# Nanobody mutations at a helical face of a PadR domain

The site on this target, a PadR N-terminal domain-containing transcription regulator from Gammaproteobacteria, poses a mixed chemical problem. Its helices present tryptophans and aliphatic side chains beside charged and polar ones, so a binder must cover nonpolar surface while leaving the polar groups with partners or water.

Target sequence: MSDTEPHLKKFQKELSTGTVSLVLLAVLAQSGEPLYGYQIAKRLEQTGDPLLGGKQSALYPVLRNLSAAGLADSHVEPSVSGPPRRYYRITPLGRRVLAEWRTSWDTTRQSVDAVLEGQLR

Starting nanobody: EVQLVESGGGLVQPGGSLTLSCAASGFSFGVNLMAWYRQAPGKKRELVAGVFVTGSTIYMDSVKGRFTISRDNAKNSVYLQMNSLRAEDTAVYYCAAASMFAANLLYWGQGTLVTVSS

In silico complex, binder last:
């Protein structure tokens, strides 16, 4: 194991943790219908997004926090073939917050990129 | 450690005014939203007013024109000026901070009770 691998893994985990709320809220906003955890995880896998190494159980604390803030709503539906499913959808407040978060992300991304490139400017 | 400390609640007559204050400390990342939520007995906690990192504000419809949210960057504090208070404004008011980069999405204060009654 190289001396850099533990640092890279830590960086990747922290980045994923720090962006998962943004990504989940965006997935809900892009959907025309409420989604349950499996469907959310599947959509993230289909994008090839490495931020979400895709365990359904890792998403639920984030979804609960979004709901507590009023950014997402949920409801429970019975399932014929398994346990009841909790479906999530973005709220009007969530859409406003997502727009602000996208702007904040764009500024952060551009600032980080400028520092990384500005050593040559 | 993150701390949000509210003050300014109390008993007020209909038509009266109150100012709520919240002092925030301990944040290591930018806070994307600082806000006031309220919760009346038997009801869900709801957003009352917020100020985003961009400077834009949001208000619930029933408080527009009566409540004003403001921020003092030097004191790292937010305020809610509540005018023309009504009985329906009676609730526990919570200061909140939201950051998409923090392990906890949302941090809450302890709450301050506002009672609007004759």
């Amino acid at each position: 194991m190289s001396d850099t691998e533990p640092h890279l893994k830590k960086f990747q985990k922290e980045l994923s943790t720090g962006t998962v709320s943004l990504v989940l809220l965006a997935v809900l906003a892009q959907s025309g219908e409420p989604l349950y955890g499996y469907q959310i995880a599947k959509r993230l896998e289909q994008t090839g997004d490495p931020l979400l190494g895709g365990k359904q159980s890792a998403l639920y604390p984030v979804l609960r926090n979004l709901s507590a803030a009023g950014l997402a709503d949920s409801h429970v539906e019975p399932s014929v073939s398994g346990p009841p499913r909790r479906y999530y959808r973005i709220t009007p407040l969530g859409r406003r917050v997502l727009a602000e978060w996208r702007t904040s992300w764009d500024t952060t991304r551009q600032s980080v990129d400028a520092v990384l490139e500005g050593q040559l400017r | 450690e993150v701390q949000l400390v509210e003050s300014g609640g109390g008993l007020v007559q209909p038509g009266g005014s109150l100012t709520l204050s919240c002092a925030a400390s301990g944040f290591s990342f930018g806070v994307n939203l600082m806000a006031w939520y309220r919760q009346a007995p038997g009801k869900k906690r709801e957003l009352v007013a917020g100020v985003f990192v961009t400077g834009s504000t949001i208000y619930m419809d029933s408080v527009k024109g009566r409540f004003t949210i403001s921020r003092d960057n030097a004191k790292n504090s937010v305020y809610l000026q509540m005018n023309s208070l009504r009985a329906e404004d009676t609730a526990v008011y919570y200061c909140a901070a939201a950051s998409m980069f923090a392990a906890n999405l949302l941090y809450w204060g302890q709450g301050t009770l506002v009672t609007v009654s004759s």

Every binding verdict here is a prediction drawn from a computed structure, and nothing is measured. Numbering is sequential along each chain, with no antibody scheme.

At the start, the binder's CDR3 meets target W101 and W105 and the stretch from N65 to A69. CDR2 faces target R96, V97 and E100, and N32 in CDR1 touches target W101. All mutations are in the binder, and each mutant is built on the best design so far, called the reference.

## N32F+F52I

N32F+F52I is predicted to disfavor binding. In the reference, binder N32 touches target W101 and binder F52 covers target V97 and E100. The mutant has no reliable placement, so neither mutation can be singled out.

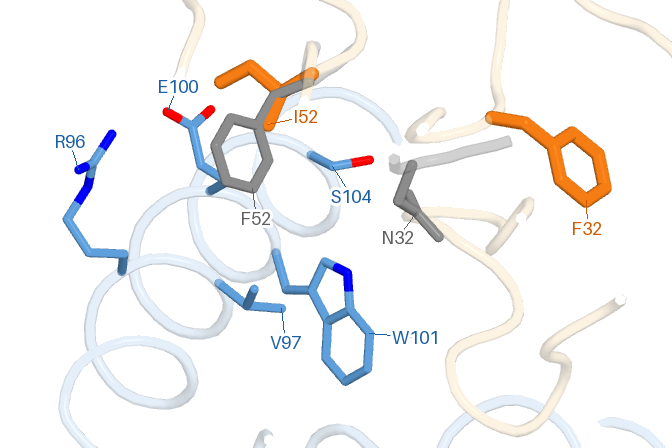
N32F and F52I overlaid on the reference pose, with old side chains gray, new ones orange and target residues, including V97, E100 and W101, blue. These views use one predicted model apiece and draw its polar contacts as dashes; only those that persist from model to model count as bonds in the text.

## F52V+L105V

F52V+L105V makes the nanobody a weaker predicted binder. Binder L105 normally lies against target N65, L66 and W101. Shrinking both it and F52 plausibly leaves gaps, although the mutant's pose is too uncertain to show them.

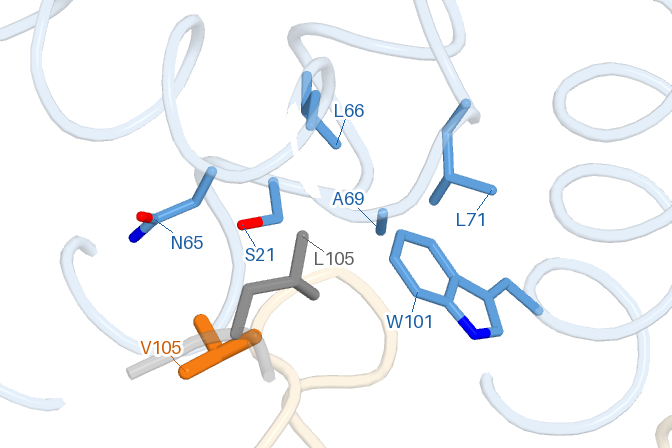
L105V overlaid on the reference pose, near target N65, L66 and W101.

## N32V+F52Y+L105D

Given N32V+F52Y+L105D, the binder is predicted to bind worse. No dependable pose emerges. Burying aspartate beside target L66 and W101 could be costly, but the other mutations may also contribute.

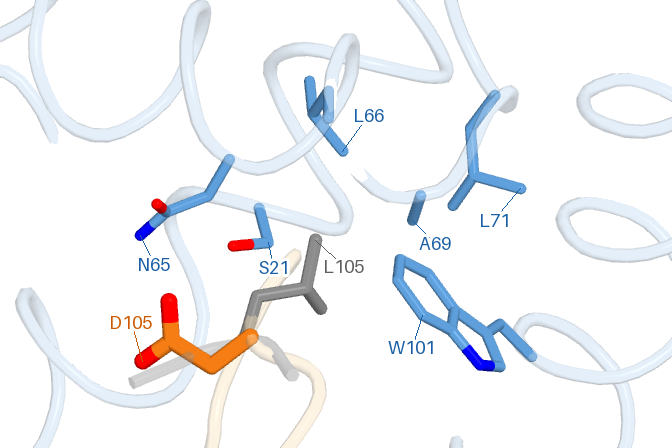
L105D overlaid on the reference pose, near target L66, L71 and W101.

## T54S+I58H+L106H

T54S+I58H+L106H is predicted to reduce affinity. Histidines replace the aliphatic side chains touching target R96 and A69, while serine retains a hydroxyl where threonine bonds to target E100. The polar rings may fit poorly, though the binding geometry is unresolved.

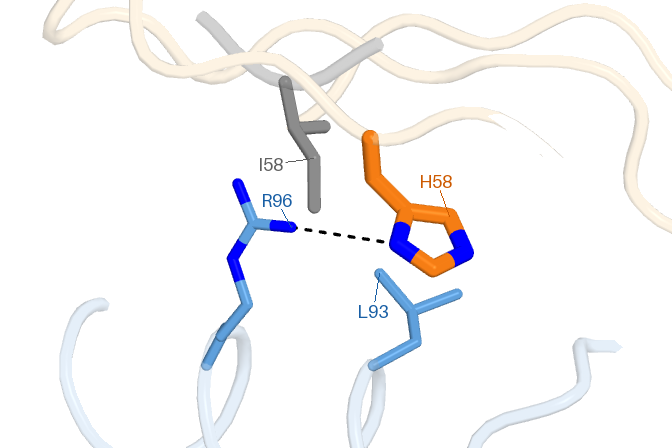
I58H beside target L93 and R96.

## N32M+F101Q+L106Y

When N32M+F101Q+L106Y goes into the binder, computed affinity falls. Glutamine removes the ring that binder F101 sets against target W105, and the partners of target W101 and A69 change too. Without a trustworthy pose, the cause stays open.

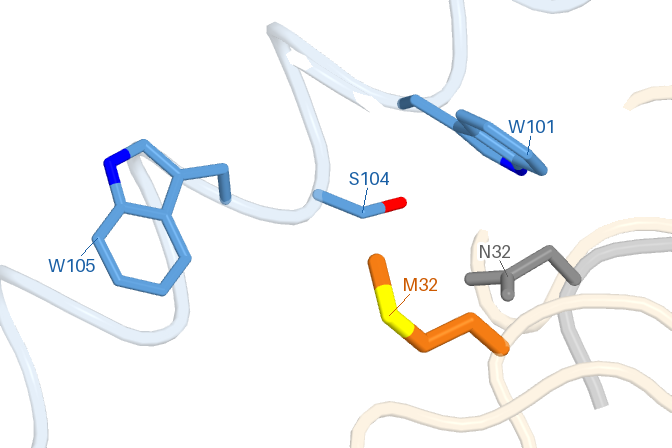
N32M beside target W101, S104 and W105.

## I58T+F101Y

With I58T+F101Y, we expect looser binding. Threonine offers target R96 less hydrocarbon, and tyrosine adds a hydroxyl near target W105. Added polarity may be the cost, but the mutant cannot be placed with confidence.

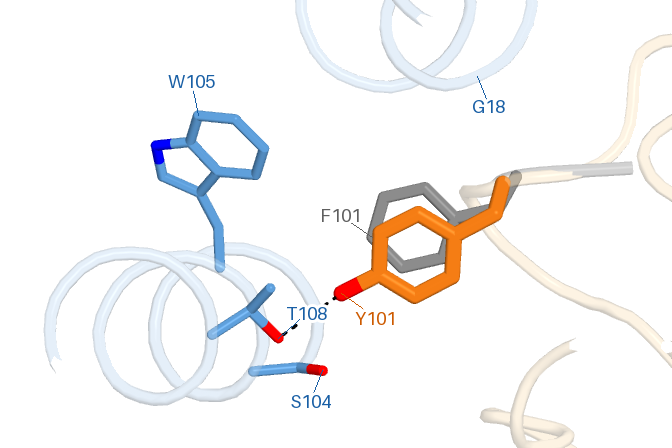
F101Y among target G18, S104, W105 and T108.

## T57S+F101I+L106Y

T57S+F101I+L106Y disfavors binding in the prediction, and its pose is uncertain. Binder T57 bonds to target R96 through its backbone, which serine could also do. Losing the ring at target W105 or crowding target A69 seems more likely to matter.

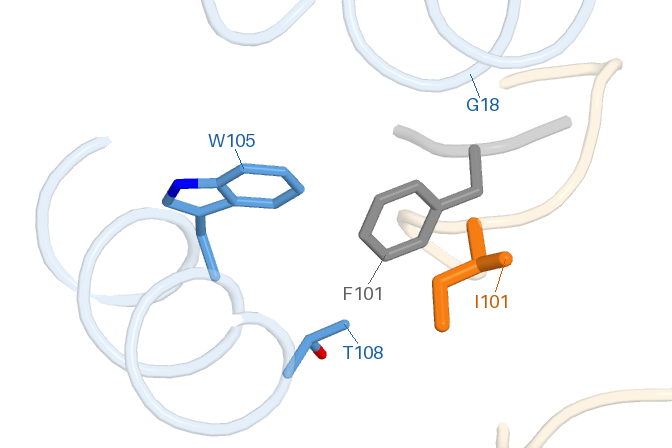
F101I near target G18, W105 and T108.

## G30S+M100P

G30S+M100P leaves predicted binding about as strong as before. Binder position 30 makes no lasting contact either way. Binder P100 keeps methionine's contacts with target L22 and W101 but gives up target S104 and W105, suggesting that the longer reach is dispensable. The starting design remains the reference.

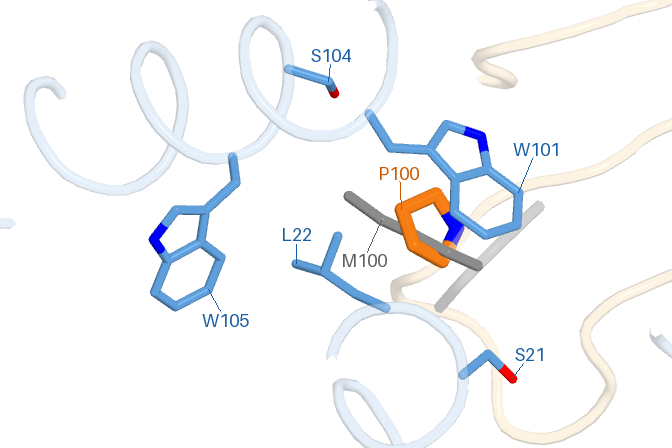
M100P near target L22, W101, S104 and W105.

## L105F+L106I

Given L105F+L106I, the binder is expected to bind far better. Binder F105 retains target N65, L66 and W101 and also reaches target A69 and L71. Binder I106 stays on target A69, and the backbone of binder N104 gains a hydrogen bond to target N65.

The ring probably fills this largely nonpolar patch better than leucine, though its effect is not isolated. Both mutations enter the reference.

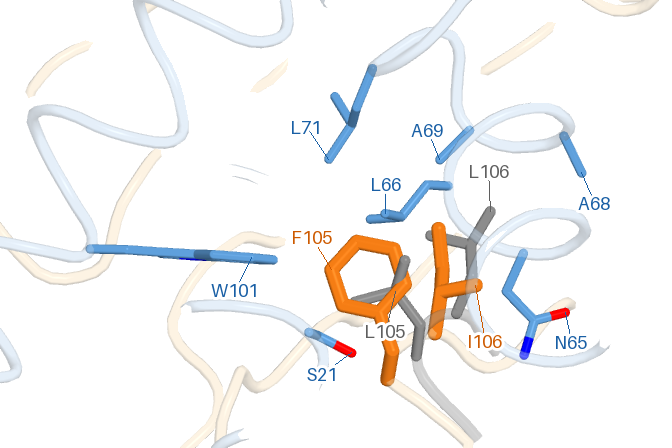
L105F and L106I against target N65, L66, A69, L71 and W101.

## N32V+I58Y+F101L

N32V+I58Y+F101L is predicted to reduce affinity sharply. In the new reference, binder N32 touches target W101 and hydrogen-bonds to target S104, while binder I58 and F101 only graze the surface. A valine side chain cannot make that bond, which is one possible cause, but no credible pose confirms it.

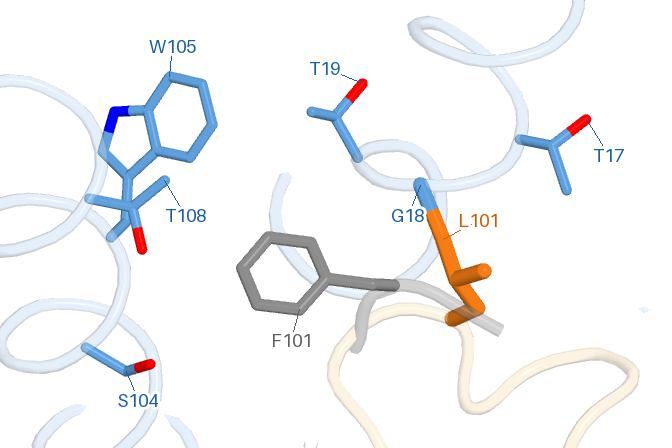
F101L near target G18, S104, W105 and T108.

## N32Y+M100P+N104H

With N32Y+M100P+N104H in the binder, modeled affinity falls. Binder Y32 and H104 make no persistent contacts, so the bonds to target S104 and N65 disappear. Binder P100 keeps only target W101, and binder F105 leaves target A69, although binder F101 gains target S104. Since proline is tolerated earlier, the asparagine replacements are the likelier cause.

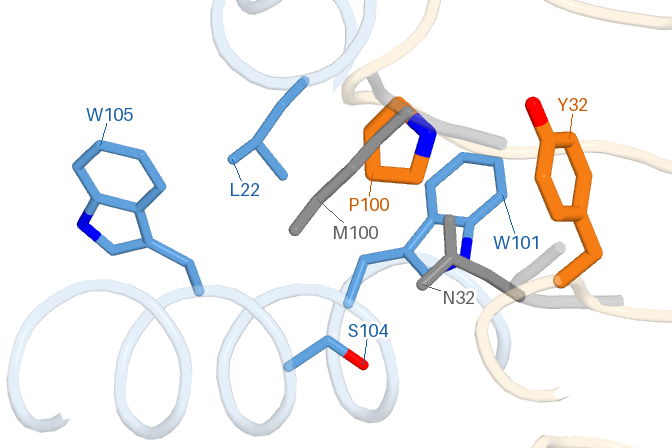
M100P and N32Y near target L22, W101, S104 and W105.

## N32T+F52R+T54Y

If we introduce N32T+F52R+T54Y, we expect much looser binding. Arginine puts a charge where binder F52 covers target V97 and E100, and bulky tyrosine replaces the threonine bonded to that glutamate. Either could disrupt CDR2's fit, and binder N32 is lost too, but the mutant's placement is unreliable.

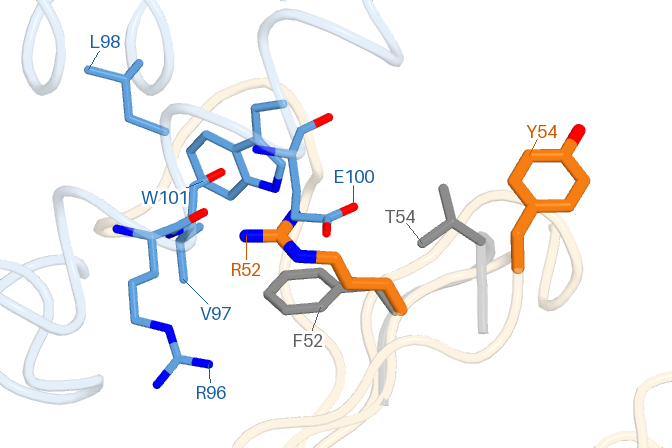
F52R and T54Y overlaid on the reference pose, near target R96, V97 and E100.

## T57V+I106A

T57V+I106A is predicted to disfavor binding strongly. Binder T57 only brushes target R96, whereas binder I106 rests on target A69. Alanine may be too short to maintain that contact, although no settled pose explains so large a loss.

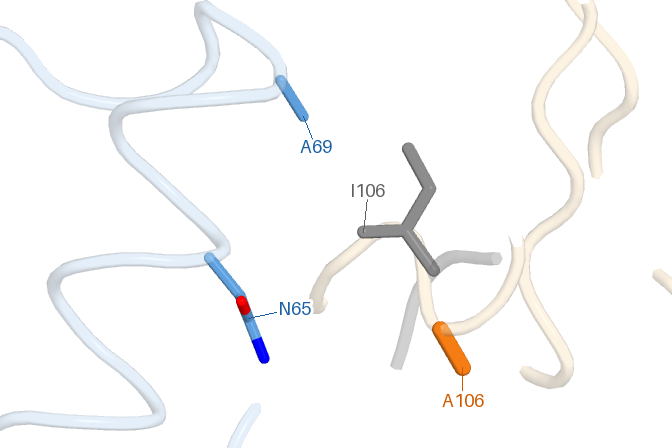
I106A overlaid on the reference pose, beside target N65 and A69.

## T54N+F101R+I106P

T54N+F101R+I106P renders the binder much less potent in the prediction, with no convincing pose. It replaces the hydroxyl bonded to target E100, brings charge near target W105 and constrains the backbone opposite target A69. Any of these could contribute.

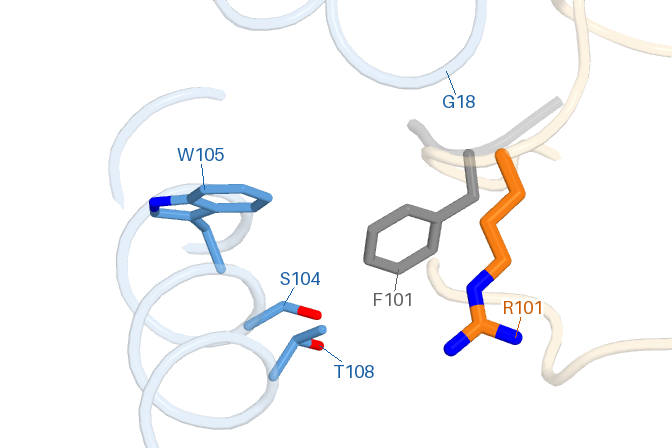
F101R overlaid on the reference pose, near target S104, W105 and T108.

## T54S+T57L+M100P

Given T54S+T57L+M100P, the binder is expected to bind better. Binder S54 keeps the hydrogen bond to target E100, and binder L57 makes a backbone bond to target R96. Binder P100 contacts only target W101, while binder F101 settles against target S104. The bond from binder N104 to target N65 is lost.

A better seated CDR2 or a stiffer CDR3 could explain the gain, but no mutation earns the credit alone. All three are carried forward.

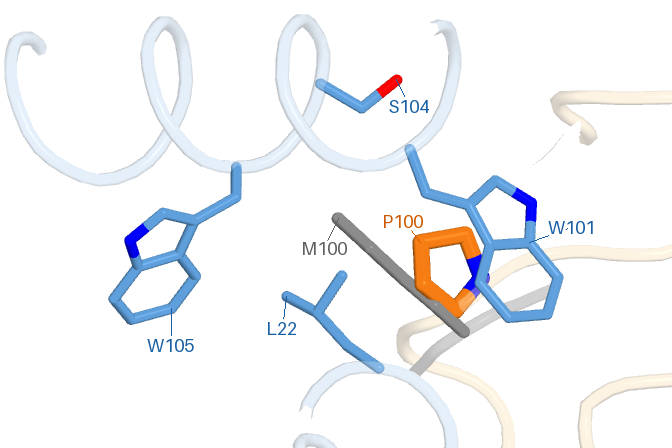
M100P beside target L22, W101, S104 and W105.

## A98L+A103S+I106L

A98L+A103S+I106L is predicted to enhance affinity over the reference. Binder L98 reaches target W101, where alanine has no stable contact, and the restored binder L106 engages target N65 and A69. Binder position 103 still only skims target T17, while binder F105 and W108 lose contact with target A69. The leucines' added packing plausibly outweighs those losses, and all three mutations are kept.

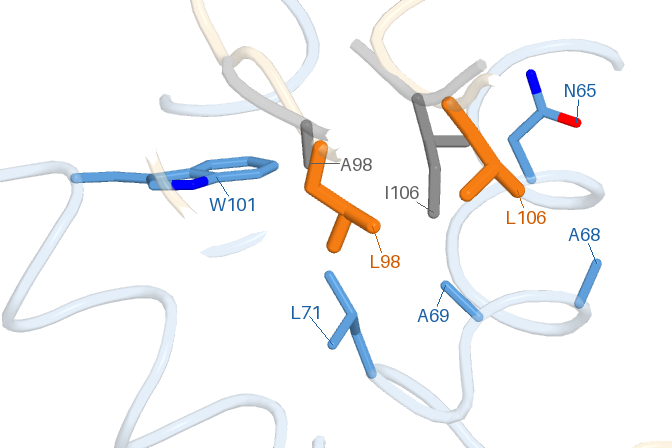
I106L and A98L near target N65, A69 and W101.

## The design with T54S+T57L+A98L+M100P+A103S+L105F

This last mutant is the best overall, with a confidently modeled interface and far better predicted binding than the start.

Final sequence: EVQLVESGGGLVQPGGSLTLSCAASGFSFGVNLMAWYRQAPGKKRELVAGVFVSGSLIYMDSVKGRFTISRDNAKNSVYLQMNSLRAEDTAVYYCAALSPFASNFLYWGQGTLVTVSS

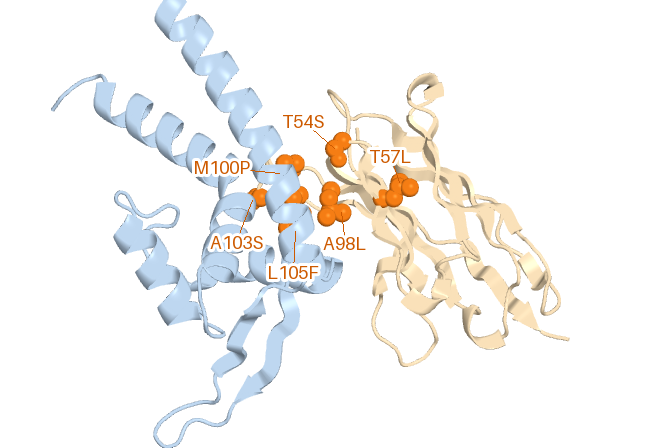
The final complex, with the target pale blue, the binder pale orange and side chains that differ from the start as orange spheres.

## What this target wants

The predictions favor surrounding target W101 with nonpolar side chains, here binder L98, P100 and F105. The ring at binder 105 also covers target S21, N65 and L66, and leucine or isoleucine at binder 106 suits target A69. Phenylalanines remain at binder 52, against target R96, V97 and E100, and at binder 101, against target S104 and W105. The binder's framework Y37 and L47 meet target A69 and L93 respectively, with no alternatives tested.

The favored polar contacts use compact groups: binder N32 bonds to target W101 and S104, and serine or threonine at binder 54 bonds to target E100. Binder S56 and the backbone at 57 hold target R96, while the backbone of binder P100 bonds to target S21.

The predictions disfavor every combination tried that replaces binder N32, F52, I58 or F101. They also disfavor those with a smaller or charged residue at binder 105, or with histidine, tyrosine, alanine or proline at binder 106. Because these mutations always come in groups, each is a caution and not a demonstrated individual effect.